Target, the serine/threonine-protein kinase RsbW from Actinomycetes: MEENAPLEREDAQLIEVRTAAIPHVVPTLRTIVADIAMRQDFDLDAVEDLRMAVDEACSMLLPAAADGKLTCVFSWIEGRIEVTVSVLSDEADHGDDTGLSWQLLTALATSARRTVTPADGRYLSRVQLVRESEAAPS

Starting minibinder: QEISLRRLIKEFIHAIAEILGLPDGYDEFDEIAEEVVKLLLSHPGNEDLVSKYLLKLASKVIRKSKNPKYDEEPIQEIVEEFSEKVFEELNR

This is the structural model for those sequences.
Amino acid sequence: MEENAPLEREDAQLIEVRTAAIPHVVPTLRTIVADIAMRQDFDLDAVEDLRMAVDEACSMLLPAAADGKLTCVFSWIEGRIEVTVSVLSDEADHGDDTGLSWQLLTALATSARRTVTPADGRYLSRVQLVRESEAAPS
Amino acid sequence: QEISLRRLIKEFIHAIAEILGLPDGYDEFDEIAEEVVKLLLSHPGNEDLVSKYLLKLASKVIRKSKNPKYDEEPIQEIVEEFSEKVFEELNR
Repeated sequence: MEENAPLEREDAQLIEVRTAAIPHVVPTLRTIVADIAMRQDFDLDAVEDLRMAVDEACSMLLPAAADGKLTCVFSWIEGRIEVTVSVLSDEADHGDDTGLSWQLLTALATSARRTVTPADGRYLSRVQLVRESEAAPS
Repeated sequence: QEISLRRLIKEFIHAIAEILGLPDGYDEFDEIAEEVVKLLLSHPGNEDLVSKYLLKLASKVIRKSKNPKYDEEPIQEIVEEFSEKVFEELNR
């Protein structure tokens, strides 16, 4: 019986970072995504875009971290990197979708989305971004 | 047309940098500005696509500024204004 693996990414790699939700950790997260992108042969422009996208995702979520913790999951296959940043928040919404940080993030990534789901009397707030390499769709 | 686009893109960068308090020396953005001009000429698209390119430029200037507190509204207004100007130039 075949498992319903989402997306058929049989050899996807994953790094999960659980850390304090403070500005001090963002350079480390930028370094991790840059290292992944360089090893996956993303061009320098895409590497820099990913570093900036991590900045924007963290900027949106750090102020909302009610328990002072942040989780960042890096997942990738050849030609595609996904980064998911999440915090637990006391609010169901982090602000409007027309804010500059969201606009910047969506300009730096191939795609981005955010979700908020109830979790233990709080809300799990997530920002997910995807960057594909230049060999993506033409 | 390319000269006009290059001028608009450089004016855009200058306007964003001014809001952010950056000193003179915008030449480090010249290569990225040229890349944006080439993309605009080859994929003119619609005004929303132009806005995406300008937002990418703005994010690079913001990162350089090291300004932790800047007013977002002037930046958003500049992006809107220049998205219109660039789109009009592409369609003249």

The site lay mainly on target helices, with an acidic stretch (Asp45, Glu48, Asp49, Asp55) around Met52 and a largely nonpolar stretch from Leu100 to Leu108. The binder met it with helices 3 and 4 and the loop between them. All structures and changes in binding described here were predicted, not measured. Swapped residues belong to the binder, and the residues they contact belong to the target.

## Step 1

Lys60→Gln + Arg63→Glu altered helix 3. Lys60 had grazed Glu48 and Met52, while Arg63 lay against Met52 and formed salt bridges with Glu48 and Asp55, close to the target's Arg30 and Arg51. Adding these swaps was predicted to make binding far weaker. No reliable pose emerged, probably because positive charges had given way to a negative one facing acidic residues.

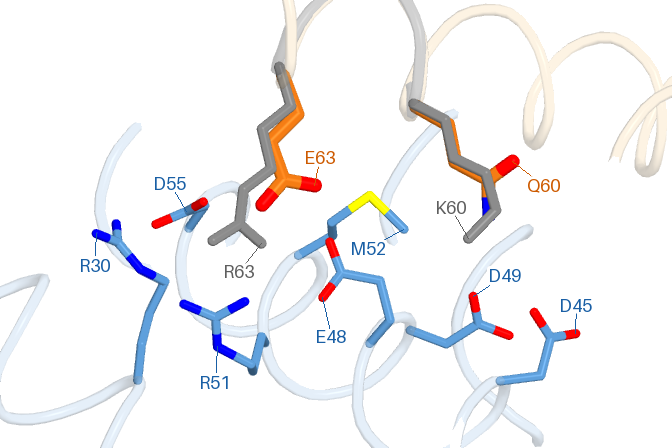
Lys60→Gln + Arg63→Glu near Glu48, Met52 and Asp55, with old side chains gray, new ones orange and target residues blue. In every panel, a dashed line is a polar contact in that particular model; the text goes by what most predictions agree on, which may be fewer bonds.

## Step 2

Lys56→Ser + Glu72→Met + Ile75→Phe replaced a lysine paired with Asp45 and Asp49, and two helix 4 residues resting on Leu100, Glu72 also hydrogen-bonding to its backbone. With these swaps, binding would probably have been about unchanged, so they were not kept. In a different pose, Ser56 only brushed Leu104, Phe75 met Leu100, and Met72 covered Gly99 and Leu100. Nonpolar contact may have offset the lost salt bridges.

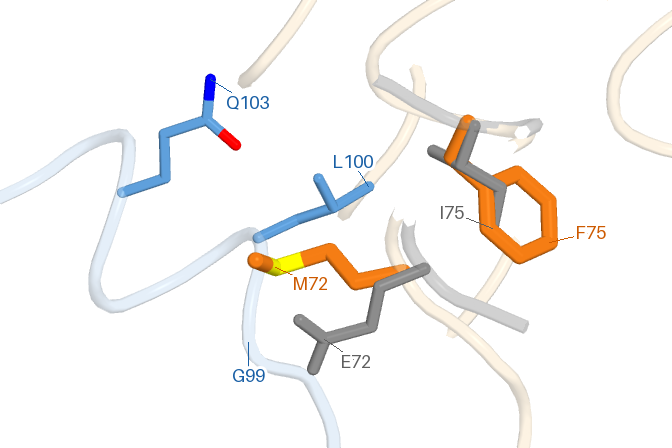
Glu72→Met + Ile75→Phe beside Gly99, Leu100 and Gln103.

## Step 3

Lys60→Arg + Arg63→Asn + Ile75→Met changed the basic pair facing Glu48 and Met52, along with a Leu100 contact. The variant's predicted binding fell far below the running best, with no dependable pose. As in step 1, losing the positive charge at 63 was a plausible cause.

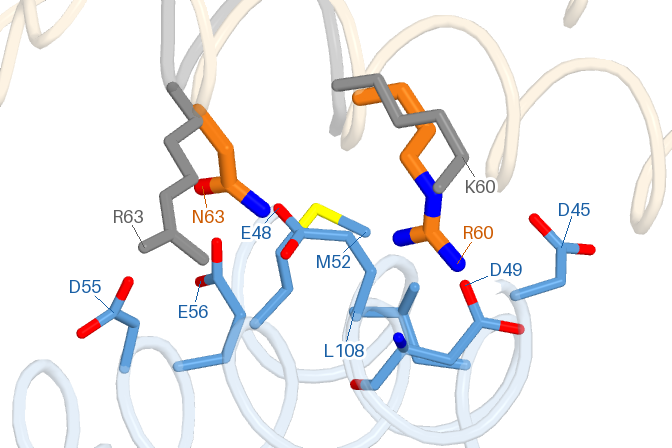
Lys60→Arg + Arg63→Asn near Glu48, Met52 and Asp55.

## Step 4

Lys52→Met + Ile75→Phe replaced residues lying against Ala107 and Leu100, respectively. Against the running best, the prediction was much weaker, and the binder could not be placed with confidence. Phe75 had been tolerated in step 2, which cast suspicion on Met52 in the binder, although the pose and accompanying swaps differed.

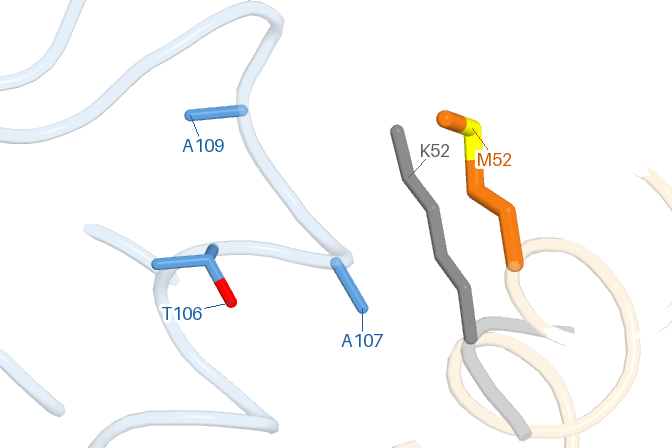
Lys52→Met beside Thr106, Ala107 and Ala109.

## Step 5

Glu35→Met + Leu55→Ala + Ile75→Gln involved a helix 2 residue with no steady contact, a leucine nestled against Gln103, Leu104 and Ala107, and the isoleucine on Leu100. The swaps seemed to diminish predicted affinity sharply. No trustworthy pose remained, perhaps because a smaller residue at 55 and a polar one at 75 left the nonpolar patch poorly covered.

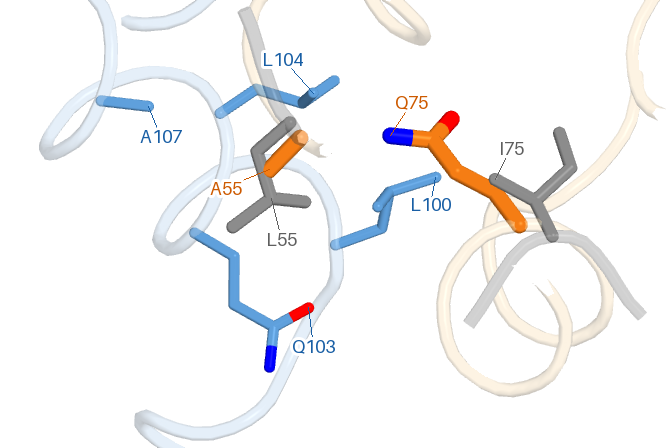
Leu55→Ala + Ile75→Gln facing Leu100, Gln103, Leu104 and Ala107.

## Step 6

In Glu35→Asp + Gln76→Glu, only Gln76 had held the target, touching Leu100 and hydrogen-bonding to Gln103 and the Thr98 backbone. The modelled interface bound worse. Glu76 stayed on Leu100 and bonded to its backbone, but lost both earlier bonds, probably because a carboxylate cannot donate hydrogen bonds as an amide does. The binder's Lys56 also let go of Asp45.

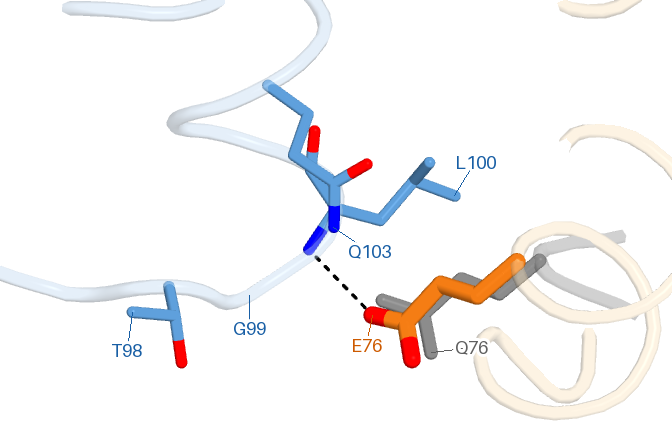
Gln76→Glu beside Thr98, Leu100 and Gln103.

## Step 7

Arg7→Lys + Ser51→Lys changed residues in helices 1 and 3 that had no steady target contact. Adding them was expected to make binding tighter, and the variant became the running best. Neither lysine made a lasting contact, so the gain had no direct explanation. Elsewhere, the binder's Lys52 paired with Asp49 and its Lys56 reached Met52, while its Tyr70 left Leu100.

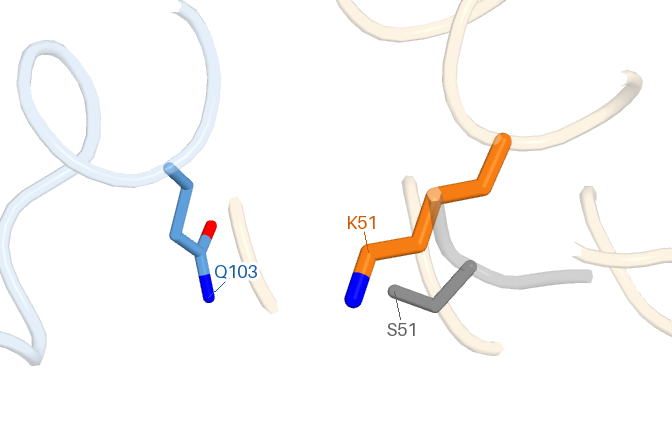
Ser51→Lys near Gln103.

## Step 8

Lys56→Arg + Arg63→Lys preserved both charges. Lys56 had paired with Asp45 and Asp49 and touched Met52 and Leu108, while Arg63 now paired with Asp55 and Glu56. With these swaps, binding would probably have improved, and both were carried forward. Arg56 kept the same partners, and Lys63 retained Asp55. The benefit may have been indirect, as the binder's Lys60 gained a salt bridge to Glu48 and its Tyr53 settled against Asp45.

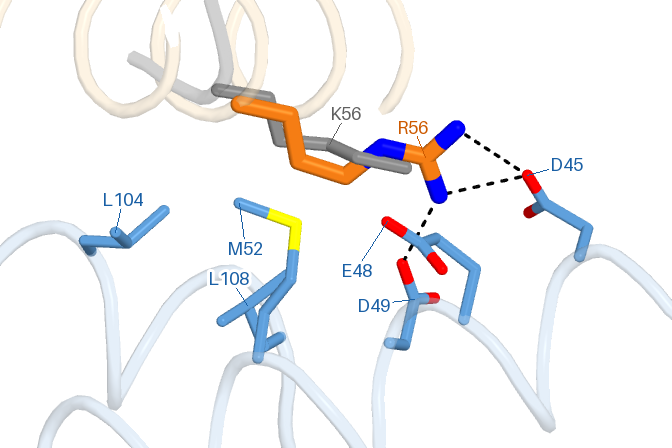
Lys56→Arg among Asp45, Asp49, Met52 and Leu108.

## Step 9

Glu35→Lys + His43→Asn replaced a helix 2 residue and a loop residue, neither in steady contact. The variant underperformed the running best in predicted binding. Lys35 formed a salt bridge with Asp45, but the pose shifted and the binder's Lys52 lost its bridges to Asp45 and Asp49. The new pairing may not have repaid that loss.

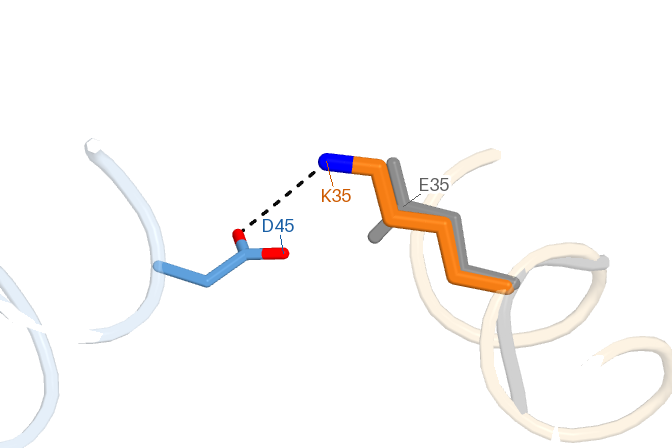
Glu35→Lys near Asp45.

## Step 10

Leu39→Val + Lys51→His + Tyr53→Gly changed residues that grazed Asp45, grazed Gln103 and hydrogen-bonded to Asp45, respectively. Compared with the running best, computed binding was far weaker. His51 still brushed Gln103, but Val39 and Gly53 made no steady contact, and the pose moved. Glycine removed the tyrosine's hydrogen bond and may also have loosened helix 3.

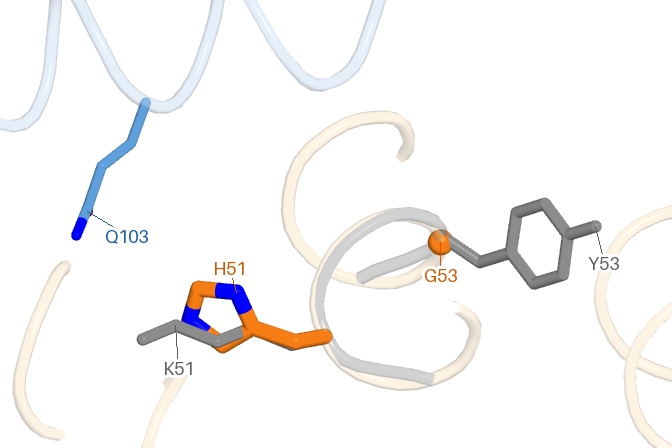
Tyr53→Gly + Lys51→His, with the target's Gln103.

## Step 11

Leu55→Gln + Lys63→Ile replaced the leucine against Gln103 and Leu104 and the lysine paired with Asp55. The swaps seemed to cut predicted affinity severely, leaving no credible pose. Each probably mismatched its surroundings, with an amide on the nonpolar patch and a hydrocarbon beside an acid.

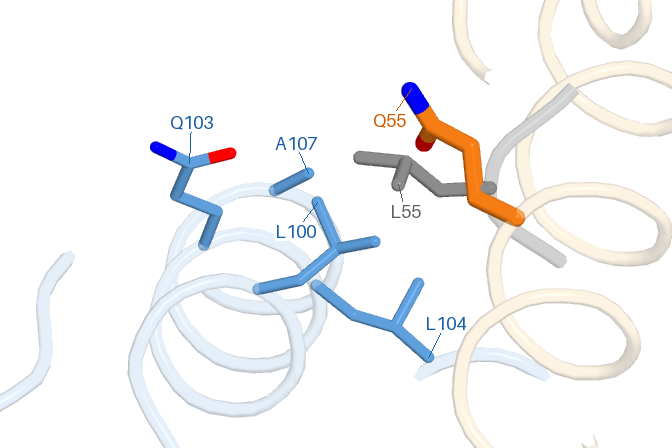
Leu55→Gln facing Leu100, Gln103, Leu104 and Ala107.

## Step 12

In Ile32→Asn + Ser59→Ala + Lys60→Arg, Ile32 had no steady contact, Ser59 skimmed Met52, Glu56 and Leu104, and Lys60 paired with Glu48. The modelled interface bound better, making this the running best. In a shifted pose, Ala59 fitted against Met52 and Leu108. Arg60 bridged Asp45 and Asp49, bonded to the Asp45 backbone and lay along Glu48 and Met52. Its broad guanidinium group probably suited the clustered acids, which the binder's Lys52 had now left.

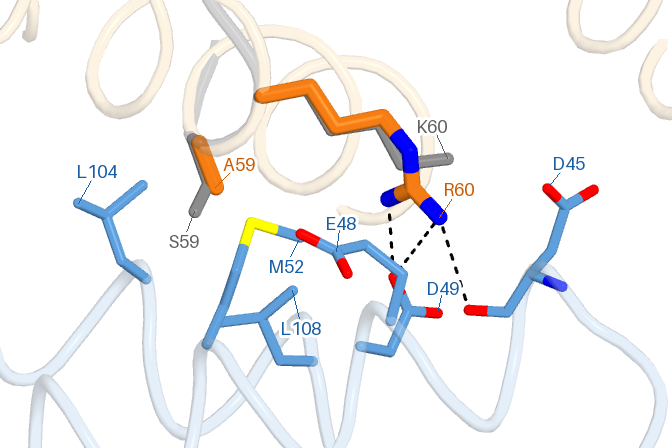
Ser59→Ala + Lys60→Arg among Asp45, Asp49, Met52 and Leu108.

## Step 13

Lys51→Leu + Arg60→Asn replaced a light touch on Gln103 and the arginine engaging Asp45 and Asp49. Adding these swaps was predicted to weaken binding greatly. Neither new residue held the target, and the binder's Ala59 lost Leu108. Asparagine, short and neutral, probably could not stand in for arginine.

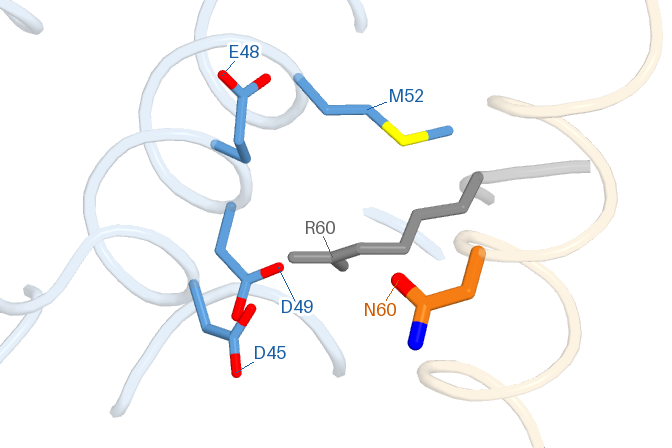
Arg60→Asn near Asp45, Glu48, Asp49 and Met52.

## Step 14

Before Glu35→Lys + Pro74→Lys + Gln76→Leu, Glu35 sat near the like-charged Asp45, Pro74 had no steady contact, and Gln76 touched Leu100 and bonded to Thr98 and Gln103. With these swaps, binding would probably have improved, and they joined the running best. Lys35 turned a likely repulsion into a salt bridge, Leu76 offered Leu100 a nonpolar partner, and the binder's Lys51 now bonded to Gln103. Unlike in step 9, Lys35 entered a design whose Lys52 had no acidic partners left to lose, which may explain the difference.

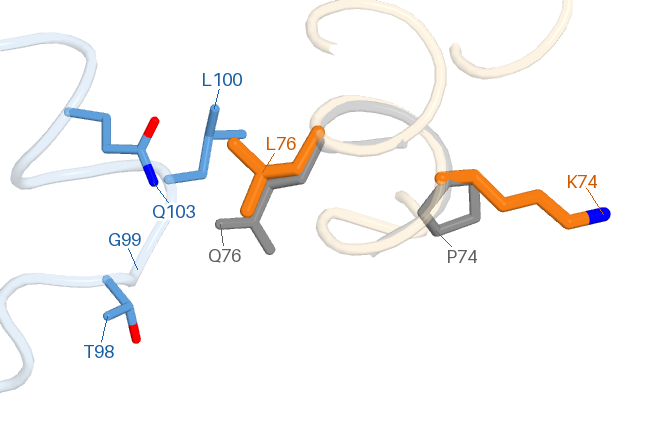
Gln76→Leu + Pro74→Lys, with Thr98, Leu100 and Gln103.

## Step 15

His43→Arg + Ala59→Val + Leu76→Phe enlarged a loop residue away from the target, the alanine against Met52 and Leu108, and the leucine on Leu100. Predicted binding trailed the running best badly. Val59 lost Leu108, and although Phe76 reached Gln103, the binder's Lys51 lost that residue and its Ile75 lost Leu100. The extra bulk may have disturbed a close fit.

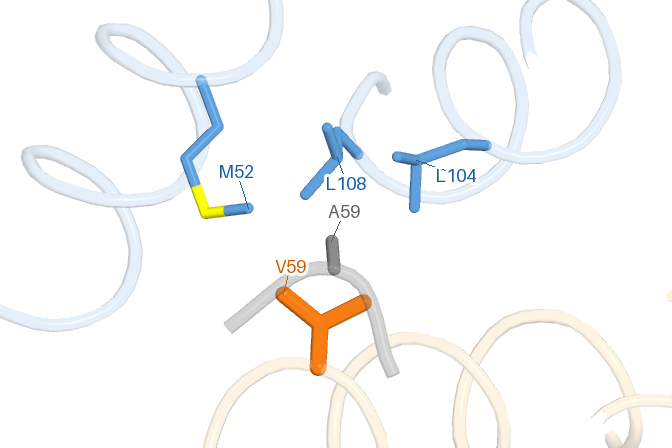
Ala59→Val beside Met52, Leu104 and Leu108.

## Step 16

Lys51→Asn + Arg56→Gln + Glu72→Phe replaced the lysine bonded to Gln103, a well-connected arginine and a Leu100 contact. Arg56 had paired with Asp49 and Glu134, bonded to the Ala107 backbone and rested on Ala107 and Leu108. Against the running best, the prediction was far weaker, with no convincing pose. Losing Arg56's charge and reach was a likely contributor.

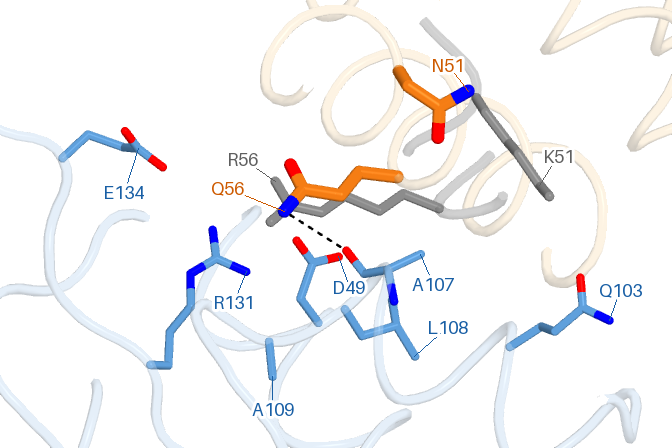
Arg56→Gln + Lys51→Asn near Asp49, Gln103, Ala107 and Glu134.

## Step 17

Lys51→Arg + Arg56→Lys + Ala59→Asn changed the Gln103 partner, that same arginine, and the alanine against Met52 and Leu108. The swaps seemed to diminish predicted affinity greatly. Arg51 kept its hydrogen bond, but the pose shifted: Lys56 paired with Asp45 and Asp49, giving up Glu134 and Ala107, and Asn59 moved to Leu104. A larger, polar residue probably fitted poorly at 59.

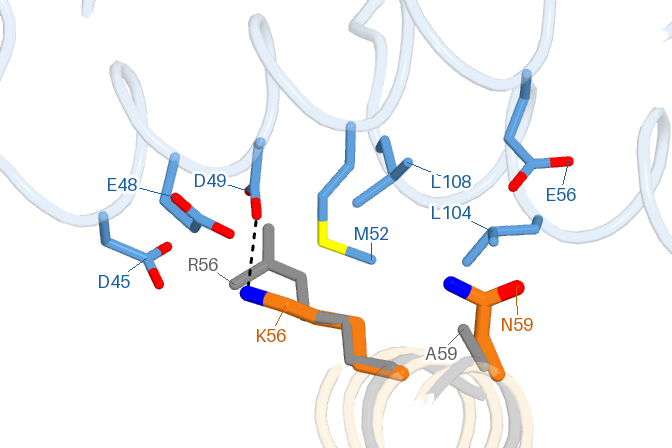
Arg56→Lys + Ala59→Asn among Asp45, Asp49, Met52, Leu104 and Leu108.

## Step 18

Ala59→Thr + Arg60→Lys + Ile75→Leu altered the contacts with Met52 and Leu108, with Asp45 and Asp49, and with Leu100, respectively. The modelled interface bound far worse. Thr59 and Leu75 kept their partners, but Lys60 held only Asp49, and the binder's Arg56 slipped off Leu108. Charge alone was apparently insufficient at 60, although threonine's bulk may also have mattered.

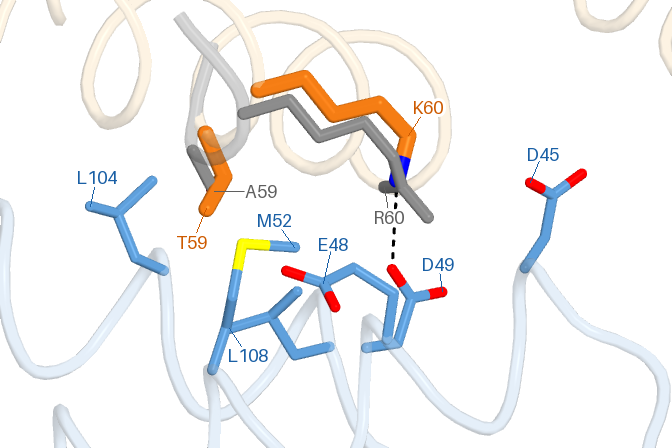
Ala59→Thr + Arg60→Lys among Asp45, Asp49, Met52 and Leu108.

## Step 19

In Lys52→Arg + Leu55→Phe + Arg56→Gln, all three old residues touched Ala107. Lys52 also bonded to the Ala109 backbone, Leu55 met Gln103 and Leu104, and Arg56 paired with Asp49 and Glu134. Adding these swaps was predicted to make binding much weaker. Arg52 gained backbone bonds to Thr106 and Thr110, but Phe55 left Leu104 and Ala107 for Leu100, and Gln56 formed no salt bridges. Those losses probably outweighed the gains.

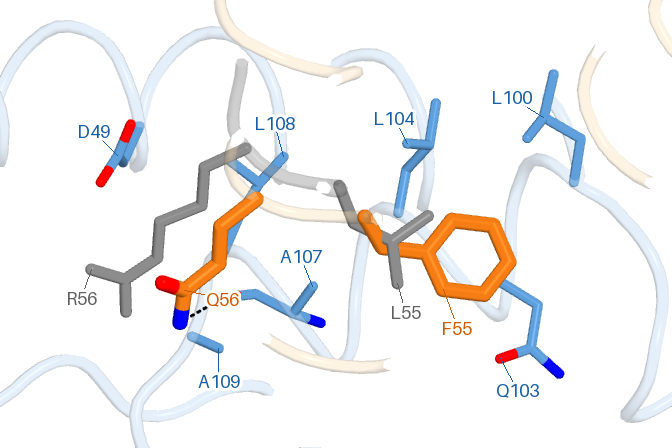
Leu55→Phe + Arg56→Gln near Asp49, Leu100, Leu104 and Ala107.

## What the target wants

The best design came from step 14 and combined the swaps of steps 7, 8, 12 and 14. It was predicted to bind far better than the start, with a confidently modelled interface.

Final minibinder: QEISLRKLIKEFIHAIAEILGLPDGYDEFDENAEKVVKLLLSHPGNEDLVKKYLLRLAARVIKKSKNPKYDEEKILEIVEEFSEKVFEELNR

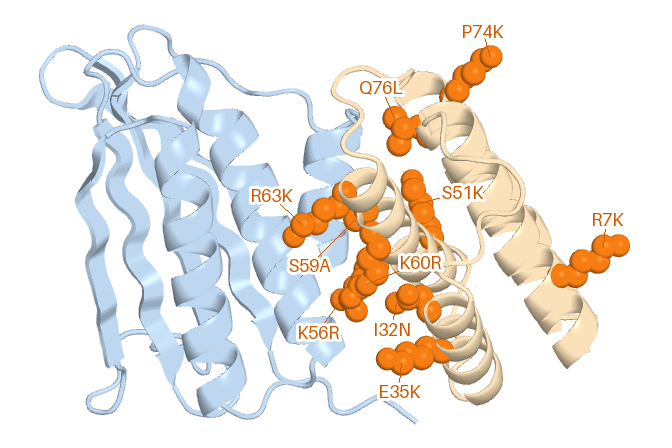
The final complex, with the target pale blue, the binder pale orange and side chains that differ from the start as orange spheres.

Swaps always came in groups, so the preference at any one position remains an inference. Facing the target's acids, the predictions favored positive binder residues: Arg56 for Asp49 and Glu134, Arg60 for Asp45 and Asp49, Lys63 for Asp55 and, in the final pose, Lys35 for Asp45. The binder's Lys51 and Lys52 added hydrogen bonds to Gln103 and the Ala109 backbone.

On the nonpolar surface, they favored a close fit: Leu55 against Leu104 and Ala107, a small Ala59 against Met52 and Leu108, and Ile75 and Leu76 around Leu100, supported by the binder's Tyr70 and Glu72. They argued against removing the positive charge at 60 or 63, replacing Leu55, enlarging Ala59, or giving up either Arg56 or Arg60 once both were in place.